# Side-chain replacements in an antibody Fv against an archaeal adenosylmethionine decarboxylase

## The starting interface

The starting design was an antibody Fv modelled against adenosylmethionine decarboxylase from Archaea. All structures and outcomes here reflect computer predictions, not laboratory measurements.

Target sequence: MNGQHFILDAVCGTEERAKLDDEKLMQKVLSELPDVIKMNKLAAPFIVRGAEHNPGLTGVAIIETSNIVLHTFTETGKFSLDIFSVRQIDEEKVLEYMREKFNFKILRRNMFERL

Starting design: VH: EVQLQESGPSLVKPSQTLSLTCSVTGDFFTADLDSWIRKFPGNKLEYMGYILDEDVINYHPSLKSRISITRDTSKNQYYLQLNSVTTEDTATYYCARGFLEYWGQGTSVTVSS VL: DIVLTQSPATLSVTPGDSVSLSCRASQSVYKELHWYQQKSHESPRLLIKYTTQSLSGIPSRFSGSGSGTDFTLSINSVETEDFGMYFCQQDDSESSTFGGGTKLEIK

Predicted structure:
Amino acid sequence: MNGQHFILDAVCGTEERAKLDDEKLMQKVLSELPDVIKMNKLAAPFIVRGAEHNPGLTGVAIIETSNIVLHTFTETGKFSLDIFSVRQIDEEKVLEYMREKFNFKILRRNMFERL
Amino acid sequence: EVQLQESGPSLVKPSQTLSLTCSVTGDFFTADLDSWIRKFPGNKLEYMGYILDEDVINYHPSLKSRISITRDTSKNQYYLQLNSVTTEDTATYYCARGFLEYWGQGTSVTVSS
Amino acid sequence: DIVLTQSPATLSVTPGDSVSLSCRASQSVYKELHWYQQKSHESPRLLIKYTTQSLSGIPSRFSGSGSGTDFTLSINSVETEDFGMYFCQQDDSESSTFGGGTKLEIK
């Protein structure tokens, strides 16, 4: 069993920035991404609003032996997505899902082997 | 419909600064990722850089020491400044918006003595 | 930087022919590959984004395929209005790059 870690850093256009501060949208994304990567959720996503000096959201999906973290930076229109899974991650499906939710330019993406 | 128009000098002397303006108009005008691209003689395109806002700016590595892209949202304009030009900077310069969905007509710039 | 190599450099065809234009990336760009047409005296025009997605108003004879490092723009039954330059662009990194172009010309 070879686990993976997928990293996506991206920047959204100005019209998309409201989405980066939308707690309901982050809840939806973090509730649906586990299904995209075929993993069982253990809890509802946990979402925290950032400090005044670093506005944005951080959300975590806690899934069986795995996790998904999404961090948004509303001042710069950026987001960082981290997926750790004990299974292989279907990168194409993750990217398709994210494109459905956000219009963005990829800054970096990486896939590493874990475990 | 979004429209972009480049303006600026068509002739610049070597070692001078090239300054271009992109004016943006249209029915549903919003700021977005604003880019400069140039086309050299011989049909080679180069993505020079973009600005999304004052904190999100990216430049082509080979231009980083002499390029500046800025924006004035109150005028719906954004700008290219390229310092210390040489004849190798002779090109048609384009502005573009929306992840290169909308392009200006292009402006031909010659760098010559 | 990610280098995009387009081939052939020039493609001479008769209207009605079907053609394929190649773009090869020096490393995987996943599906973050876009195609542009530039006719004489015009600015570039985005035809296909994200490998396969046609822009509104683009004739159905244009289609894109590929992934990773190998990408193709296909034109079924070339029309006289299709002659010009075709460029690919990768957008999978901070430093986006263009291919060297393919000139589609009448034979």
């Amino acid at each position: 069993m070879n686990g993976q870690h997928f990293i996506l850093d991206a920047v959204c256009g100005t019209e998309e920035r409201a989405k980066l501060d939308d707690e309901k949208l982050m809840q939806k994304v973090l509730s649906e991404l586990p299904d995209v990567i075929k993993m069982n959720k253990l809890a509802a996503p946990f979402i925290v609003r950032g400090a005044e000096h670093n506005p944005g959201l951080t959300g975590v999906a806690i899934i069986e032996t795995s996790n998904i973290v999404l961090h948004t930076f509303t001042e710069t229109g950026k987001f960082s997505l981290d997926i750790f899974s004990v299974r292989q991650i279907d990168e194409e499906k993750v990217l398709e899902y994210m494109r459905e939710k956000f219009n963005f330019k990829i800054l970096r993406r990486n896939m590493f082997e874990r475990l | 419909e979004v429209q972009l128009q480049e303006s600026g000098p068509s002739l610049v002397k070597p070692s001078q600064t090239l300054s271009l303006t992109c004016s943006v108009t249209g029915d549903f005008f919003t700021a977005d990722l604003d880019s400069w691209i140039r086309k050299f003689p011989g049909n080679k395109l180069e993505y020079m850089g973009y600005i999304l806002d004052e904190d999100v700016i990216n430049y082509h590595p080979s231009l980083k020491s002499r390029i500046s892209i800025t924006r004035d949202t109150s005028k719906n304009q954004y700008y290219l400044q390229l310092n210390s030009v040489t004849t190798e900077d002779t090109a048609t310069y384009y502005c573009a918006r929306g992840f290169l969905e909308y392009w200006g007509q292009g402006t031909s710039v010659t760098v010559s003595s | 930087d990610i280098v995009l190599t387009q081939s052939p450099a020039t493609l001479s065809v008769t209207p009605g022919d079907s053609v394929s234009l190649s773009c090869r990336a020096s490393q995987s760009v996943y599906k973050e590959l876009h195609w542009y047409q530039q006719k004489s005296h015009e600015s570039p025009r985005l035809l296909i984004k994200y490998t396969t997605q046609s822009l509104s108003g683009i004739p159905s004879r244009f289609s894109g395929s590929g992934s990773g490092t190998d990408f193709t723009l296909s034109i079924n039954s070339v029309e006289t209005e299709d002659f010009g330059m075709y460029f690919c662009q990768q957008d999978d990194s901070e430093s986006s790059t263009f291919g060297g172009g393919t000139k589609l010309e009448i034979k």

Binder residues are marked HC (heavy chain) or LC (light chain), and unmarked residues belong to the target. Numbering is sequential along each chain and follows no antibody scheme.

The Fv sat across a group of strands and a neighbouring helix. HC Phe99 rested against Asn103, Phe104 and Lys105, while HC Tyr50, HC Leu52 and HC Val56 touched Lys105, Val11 and Lys78, respectively. Salt bridges joined HC Asp53 to Arg17, LC Glu32 to Arg99, LC Asp91 to Lys105, LC Asp92 to Arg109 and LC Glu94 to Arg108. LC Tyr30 lay along the helix at Glu92 and Leu95.

Each design was built on, and compared with, the best one so far, called the reference.

## CDR-L1 and CDR-H2 at the flanks

Swapping in LC Lys31Tyr gave a weaker predicted binder. The lysine had made no consistent contact, and the new design could not be placed reliably, so contacts do not explain the result. A positive charge may have suited the nearby acidic Glu92 and Glu96.

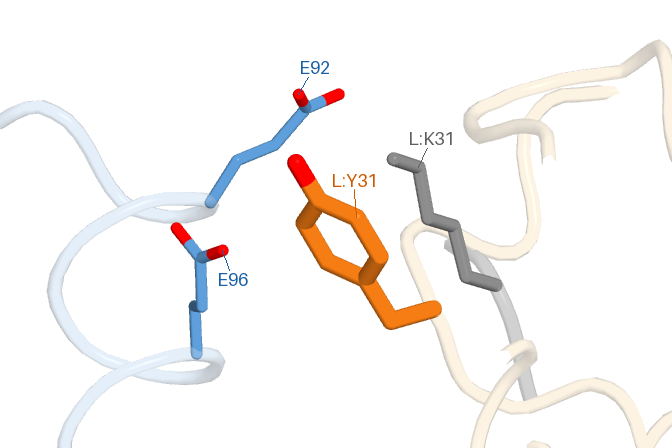
LC Lys31Tyr is shown near Glu92 and Glu96, with the old side chain gray, the new one orange and the target's residues blue. In every panel, a dashed line is a polar contact in that particular model; the text goes by what most predictions agree on, which may be fewer bonds.

The design bearing HC Asp53Gln + LC Lys31Met was predicted to engage the target less tightly than the reference. HC Gln53 only grazed Arg17 and Thr76, giving up the aspartate's salt bridge. LC Met31 settled against Glu92, Leu95 and Glu96, but LC Tyr30 lost its hydrogen bond to the Glu92 backbone. Each replacement removed a charge near oppositely charged target residues, and either could have been responsible.

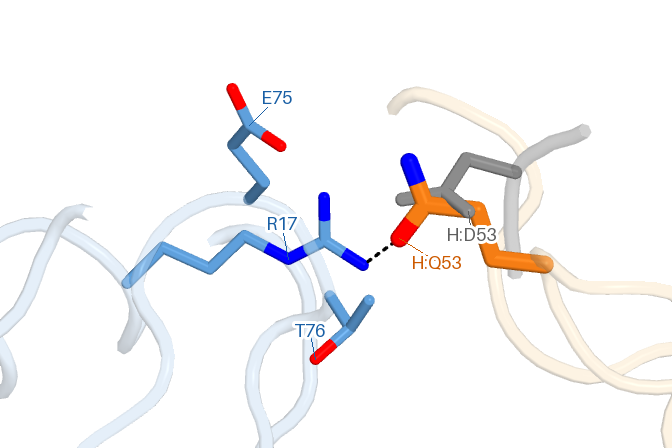
HC Asp53Gln is shown with Arg17, Glu75 and Thr76.

With HC Val56Thr, predicted binding went up. Valine had simply leaned against Lys78, whereas threonine kept that contact and added a hydrogen bond. The two side chains have almost the same shape, so the hydroxyl probably supplied a partner for the lysine's amino group without disturbing the fit. This design became the reference.

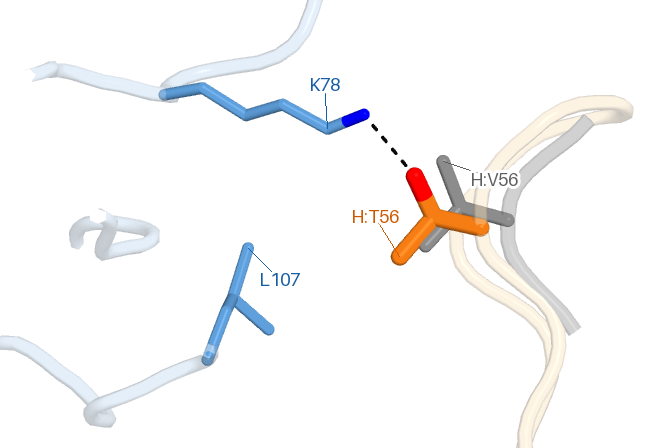
HC Val56Thr is shown with Lys78 and Leu107, the old binder laid onto the new pose.

## The surface around Thr14, Arg99 and Lys105

Introducing HC Asp32Ile + HC Phe99Leu left the modelled binder weaker. HC Ile32 exchanged the aspartate's hydrogen bond to Thr14 for a nonpolar contact. HC Leu99 still covered Asn103, Phe104 and Lys105, but no longer reached Val11, Cys12 and Gly13, as the ring had in the reference. New contacts from HC Ala31 to Thr76 and HC Tyr50 to Leu107 evidently did not compensate. The two replacements' effects could not be separated here.

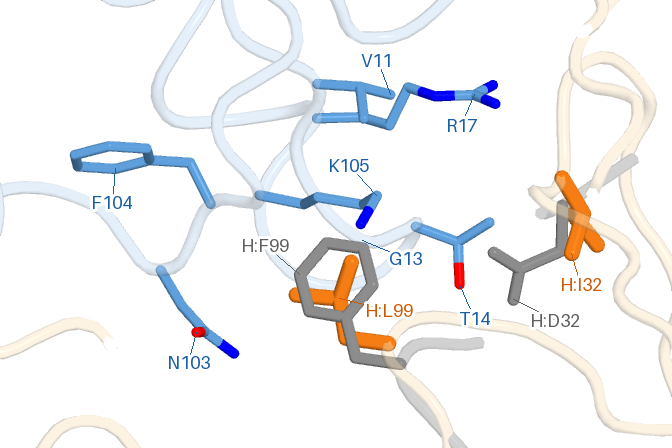
HC Phe99Leu and HC Asp32Ile are shown with Val11, Gly13, Thr14, Arg17 and Asn103 to Lys105.

The binder carrying LC Glu32Leu was expected to hold the target far less tightly. Glutamate had formed a salt bridge with Arg99 and touched Ile106. No dependable pose emerged with leucine, but the likely cause was that a hydrocarbon side chain offers nothing to the arginine's charged tip.

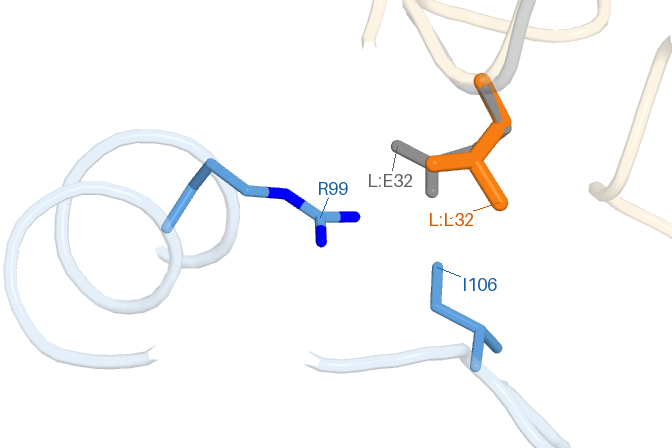
LC Glu32Leu is shown with Arg99 and Ile106, the variant laid onto the earlier design's pose.

For HC Tyr50Glu, computed binding went down. The tyrosine's contact with Lys105 became a salt bridge, while HC Phe99 lost touch with Asn103 and Phe104. Lys105 already had an acidic partner in LC Asp91, so an additional one may have been worth less than a ring lying against the lysine's hydrocarbon stem.

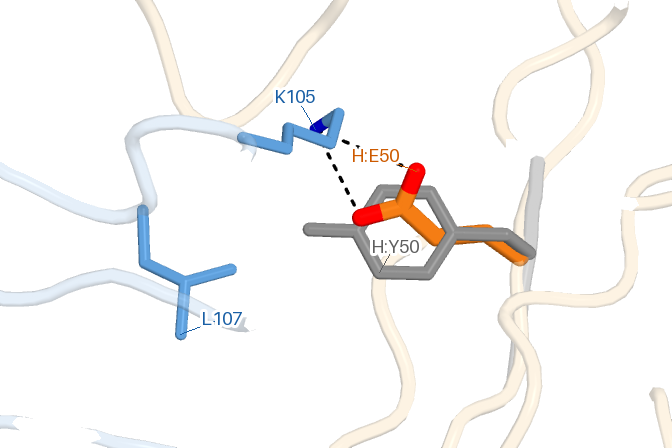
HC Tyr50Glu is shown with Lys105 and Leu107.

Substituting LC Glu32Lys + LC Gln53Asp produced a much weaker predicted binder. In the reference, LC Glu32 had paired with Arg99, which LC Gln53 only brushed. The new pose was too uncertain to interpret. A lysine facing Arg99 would be repulsive, and the aspartate evidently provided no rescue, although its own effect was not isolated.

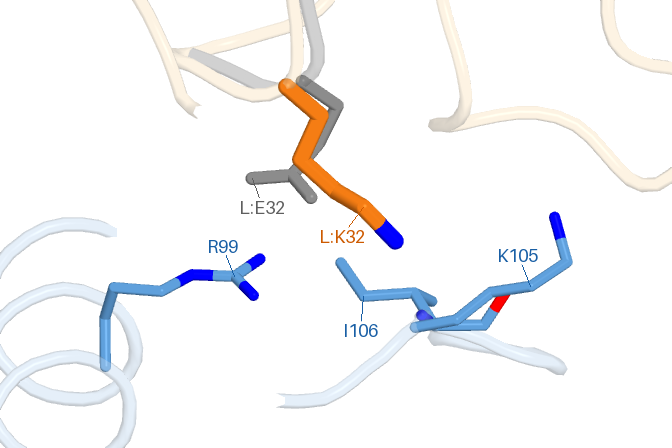
LC Glu32Lys is shown with Arg99, Lys105 and Ile106, the variant laid onto the earlier design's pose.

The design with HC Asp32Asn + LC Asp91Glu engaged the target less tightly in the model. HC Asn32 lost the hydrogen bond to Thr14 and scarcely met that residue. LC Glu91 retained the salt bridge to Lys105, but not the aspartate's close packing. Both replacements were conservative, yet either loss could have mattered.

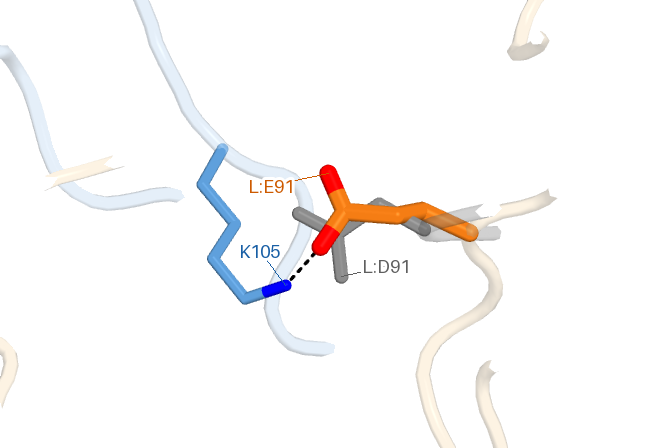
LC Asp91Glu is shown with Lys105.

## The strand face from Lys78 to Leu107

After HC Leu52Tyr + LC Glu32Ser, predicted binding fell. HC Tyr52 kept the leucine's contacts with Val11 and Lys78 and added a hydrogen bond to the Thr76 backbone, but HC Thr56 no longer nestled against Lys78. LC Ser32 reduced the Arg99 salt bridge to a hydrogen bond, and LC Asp92 paired with that arginine. These polar contacts may explain why the decline was smaller than with leucine or lysine at LC position 32, though the accompanying replacement clouded the comparison.

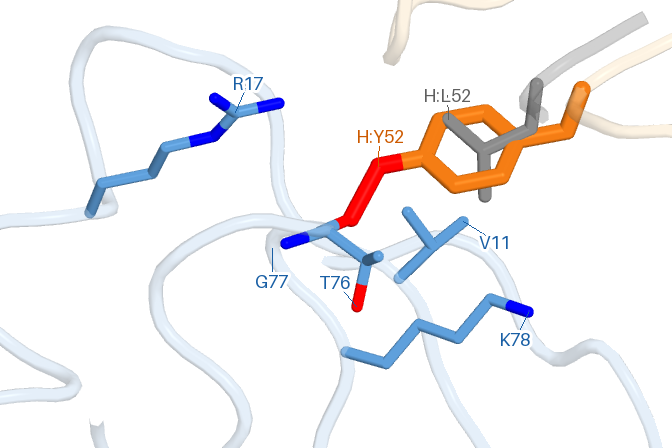
HC Leu52Tyr is shown with Val11, Arg17, Thr76, Gly77 and Lys78.

Swapping in LC Asp91Asn gave a design predicted to bind about as well as the reference, which was retained. Asparagine stayed close against Lys105 and made a hydrogen bond in place of the salt bridge. Set beside the glutamate design, this suggested that a short polar side chain mattered more here than a negative charge.

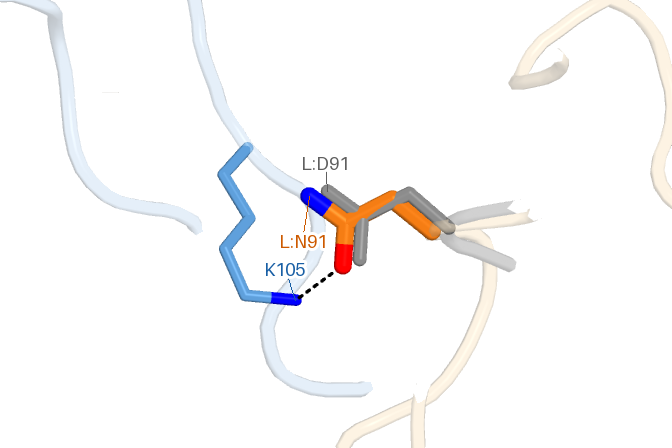
LC Asp91Asn is shown with Lys105.

The binder bearing HC Tyr50Arg + HC Leu52Glu was computed to grip the target less firmly. HC Arg50 put a positive charge beside Lys105, where the ring had rested. HC Glu52 formed a salt bridge with Lys78 and reached Leu107, but gave up the leucine's contact with Val11. LC Tyr50 also lost its hydrogen bond to Arg99. Repulsion was a plausible contributor, though not an isolated one.

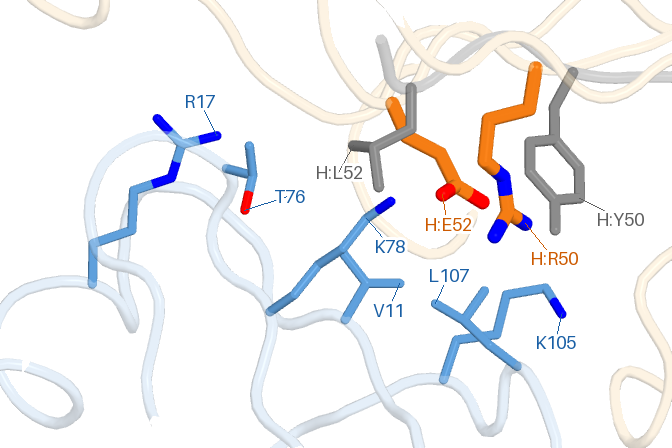
HC Leu52Glu and HC Tyr50Arg are shown with Val11, Arg17, Thr76, Lys78, Lys105 and Leu107.

With HC Asp32Gln + HC Tyr50Arg, predicted binding dropped sharply. The replacements removed the side chains that had hydrogen-bonded to Thr14 and lain against Lys105, and the model found no trustworthy placement. Both designs containing HC Arg50 thus fared poorly, consistent with a charge conflict at Lys105, but the contacts could not explain this steeper fall.

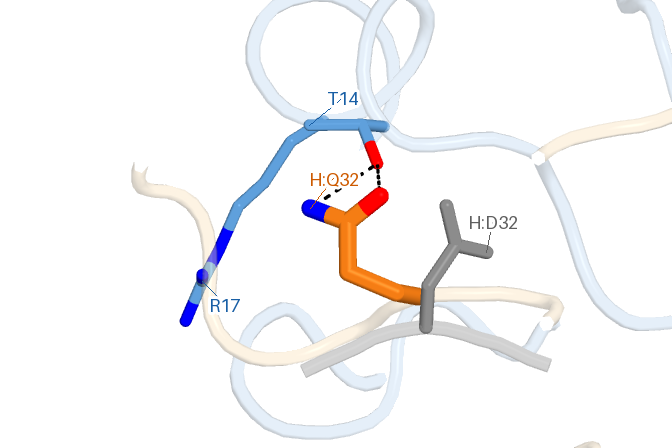
HC Asp32Gln is shown with Thr14 and Arg17.

## CDR-H3 and its neighbouring loops

Introducing HC Phe99Ile yielded a weaker modelled binder. The ring had spanned Val11 to Gly13 and Asn103 to Lys105, whereas isoleucine only skimmed Asn103 and Phe104. HC Tyr50 also lost contact with Lys105. Isoleucine branches next to the backbone, which may have kept it from lying along this surface as phenylalanine and leucine did.

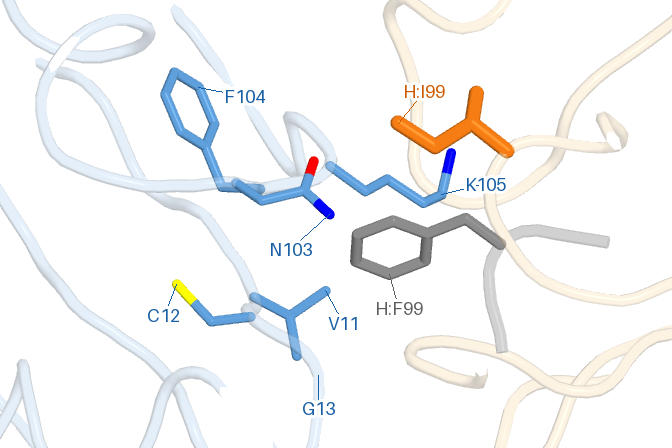
HC Phe99Ile is shown with Val11 to Gly13 and Asn103 to Lys105.

The design carrying HC Gly98Asp + LC Asp92Leu was predicted to engage the target far more tightly. LC Leu92 replaced the salt bridge to Arg109 with a packing contact, plausibly along the arginine's hydrocarbon stem. HC Asp98, like the glycine before it, had no persistent target contact. Elsewhere, HC Tyr50 reached Leu107, and LC Tyr30 traded its hydrogen bonds to the backbone of Glu92 and Glu96 for one to Glu91. The interface had therefore shifted, and neither replacement could be credited alone. Both were carried into the new reference.

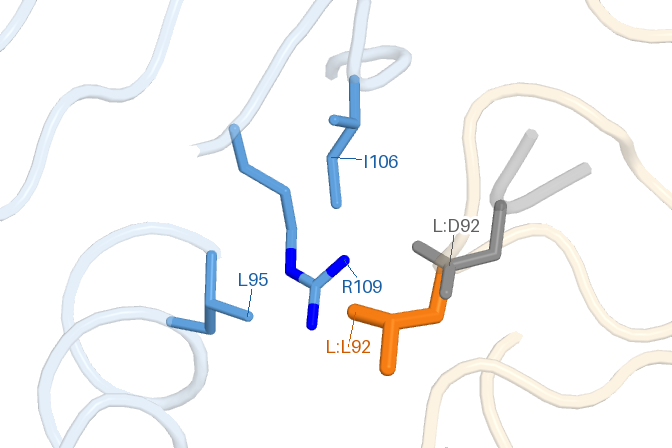
LC Asp92Leu is shown with Leu95, Ile106 and Arg109.

For HC Phe99Leu alone, computed binding stayed roughly level, and the reference was kept. Leucine held Gly13, Phe104 and Lys105 but released Val11 and Cys12. Meanwhile, HC Asp98 hydrogen-bonded to the side chain and backbone of Thr14, which may have offset the smaller footprint.

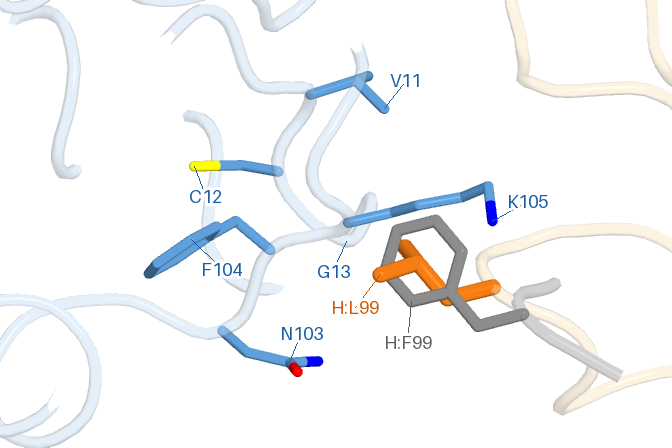
HC Phe99Leu is shown with Val11 to Gly13 and Asn103 to Lys105.

Combining HC Asp32Val + HC Phe99Leu gave a stronger predicted binder, which became the reference. HC Asp32 no longer had a stable contact in this background, whereas HC Val32 sat against Thr14. HC Leu99 covered Gly13 and Asn103 to Lys105, and HC Asp98 bonded to the Thr14 backbone. Because the leucine alone had been neutral, the gain pointed to valine, at least alongside leucine. The similar isoleucine pairing had fared worse, perhaps because isoleucine is larger, or because it displaced a working hydrogen bond before HC Asp98 was available to supply another.

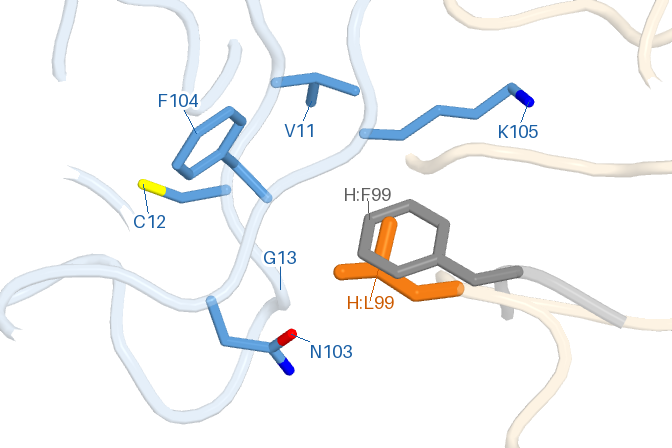
HC Phe99Leu from the paired design is shown with Val11 to Gly13 and Asn103 to Lys105.

## The resulting interface

The best design overall carried HC Asp32Val + HC Val56Thr + HC Gly98Asp + HC Phe99Leu + LC Asp92Leu. It was predicted to bind far better than the starting design, and its interface was modelled with confidence. HC Asp53 now paired with Lys78, and LC Lys31 with Glu96.

Final design: VH: EVQLQESGPSLVKPSQTLSLTCSVTGDFFTAVLDSWIRKFPGNKLEYMGYILDEDTINYHPSLKSRISITRDTSKNQYYLQLNSVTTEDTATYYCARDLLEYWGQGTSVTVSS VL: DIVLTQSPATLSVTPGDSVSLSCRASQSVYKELHWYQQKSHESPRLLIKYTTQSLSGIPSRFSGSGSGTDFTLSINSVETEDFGMYFCQQDLSESSTFGGGTKLEIK

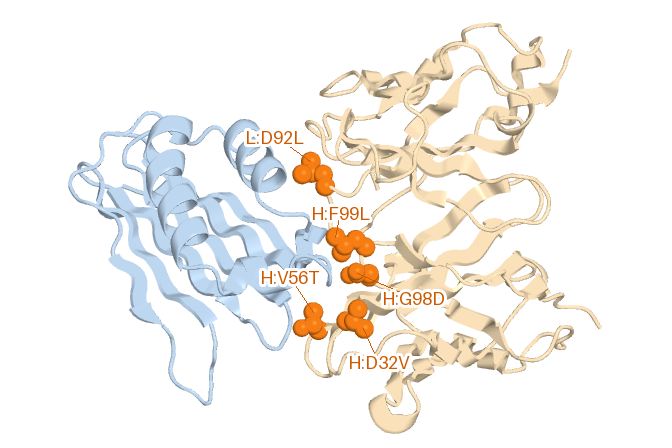
The whole final complex is shown with the target pale blue, the binder pale orange and the side chains that differ from the start as orange spheres.

The predictions favored an acidic side chain at LC position 32, facing Arg99. Around Lys105, they favored tyrosine at HC position 50, phenylalanine or leucine at HC position 99, and a short polar residue at LC position 91. Lys78 was best served by threonine at HC position 56, with HC Leu52 and HC Asp53 retained. Thr14 suited valine at HC position 32 once HC Asp98 was present, an aspartate that was favored jointly with LC Leu92 against Arg109.

The predictions argued against leucine or lysine facing Arg99, either charge at HC position 50, isoleucine at HC position 99, and replacing LC Lys31 beside the acidic helix. Although this surface was rich in basic residues, additional salt bridges did not ensure better predicted binding, and several positions appeared to benefit more from a close fit.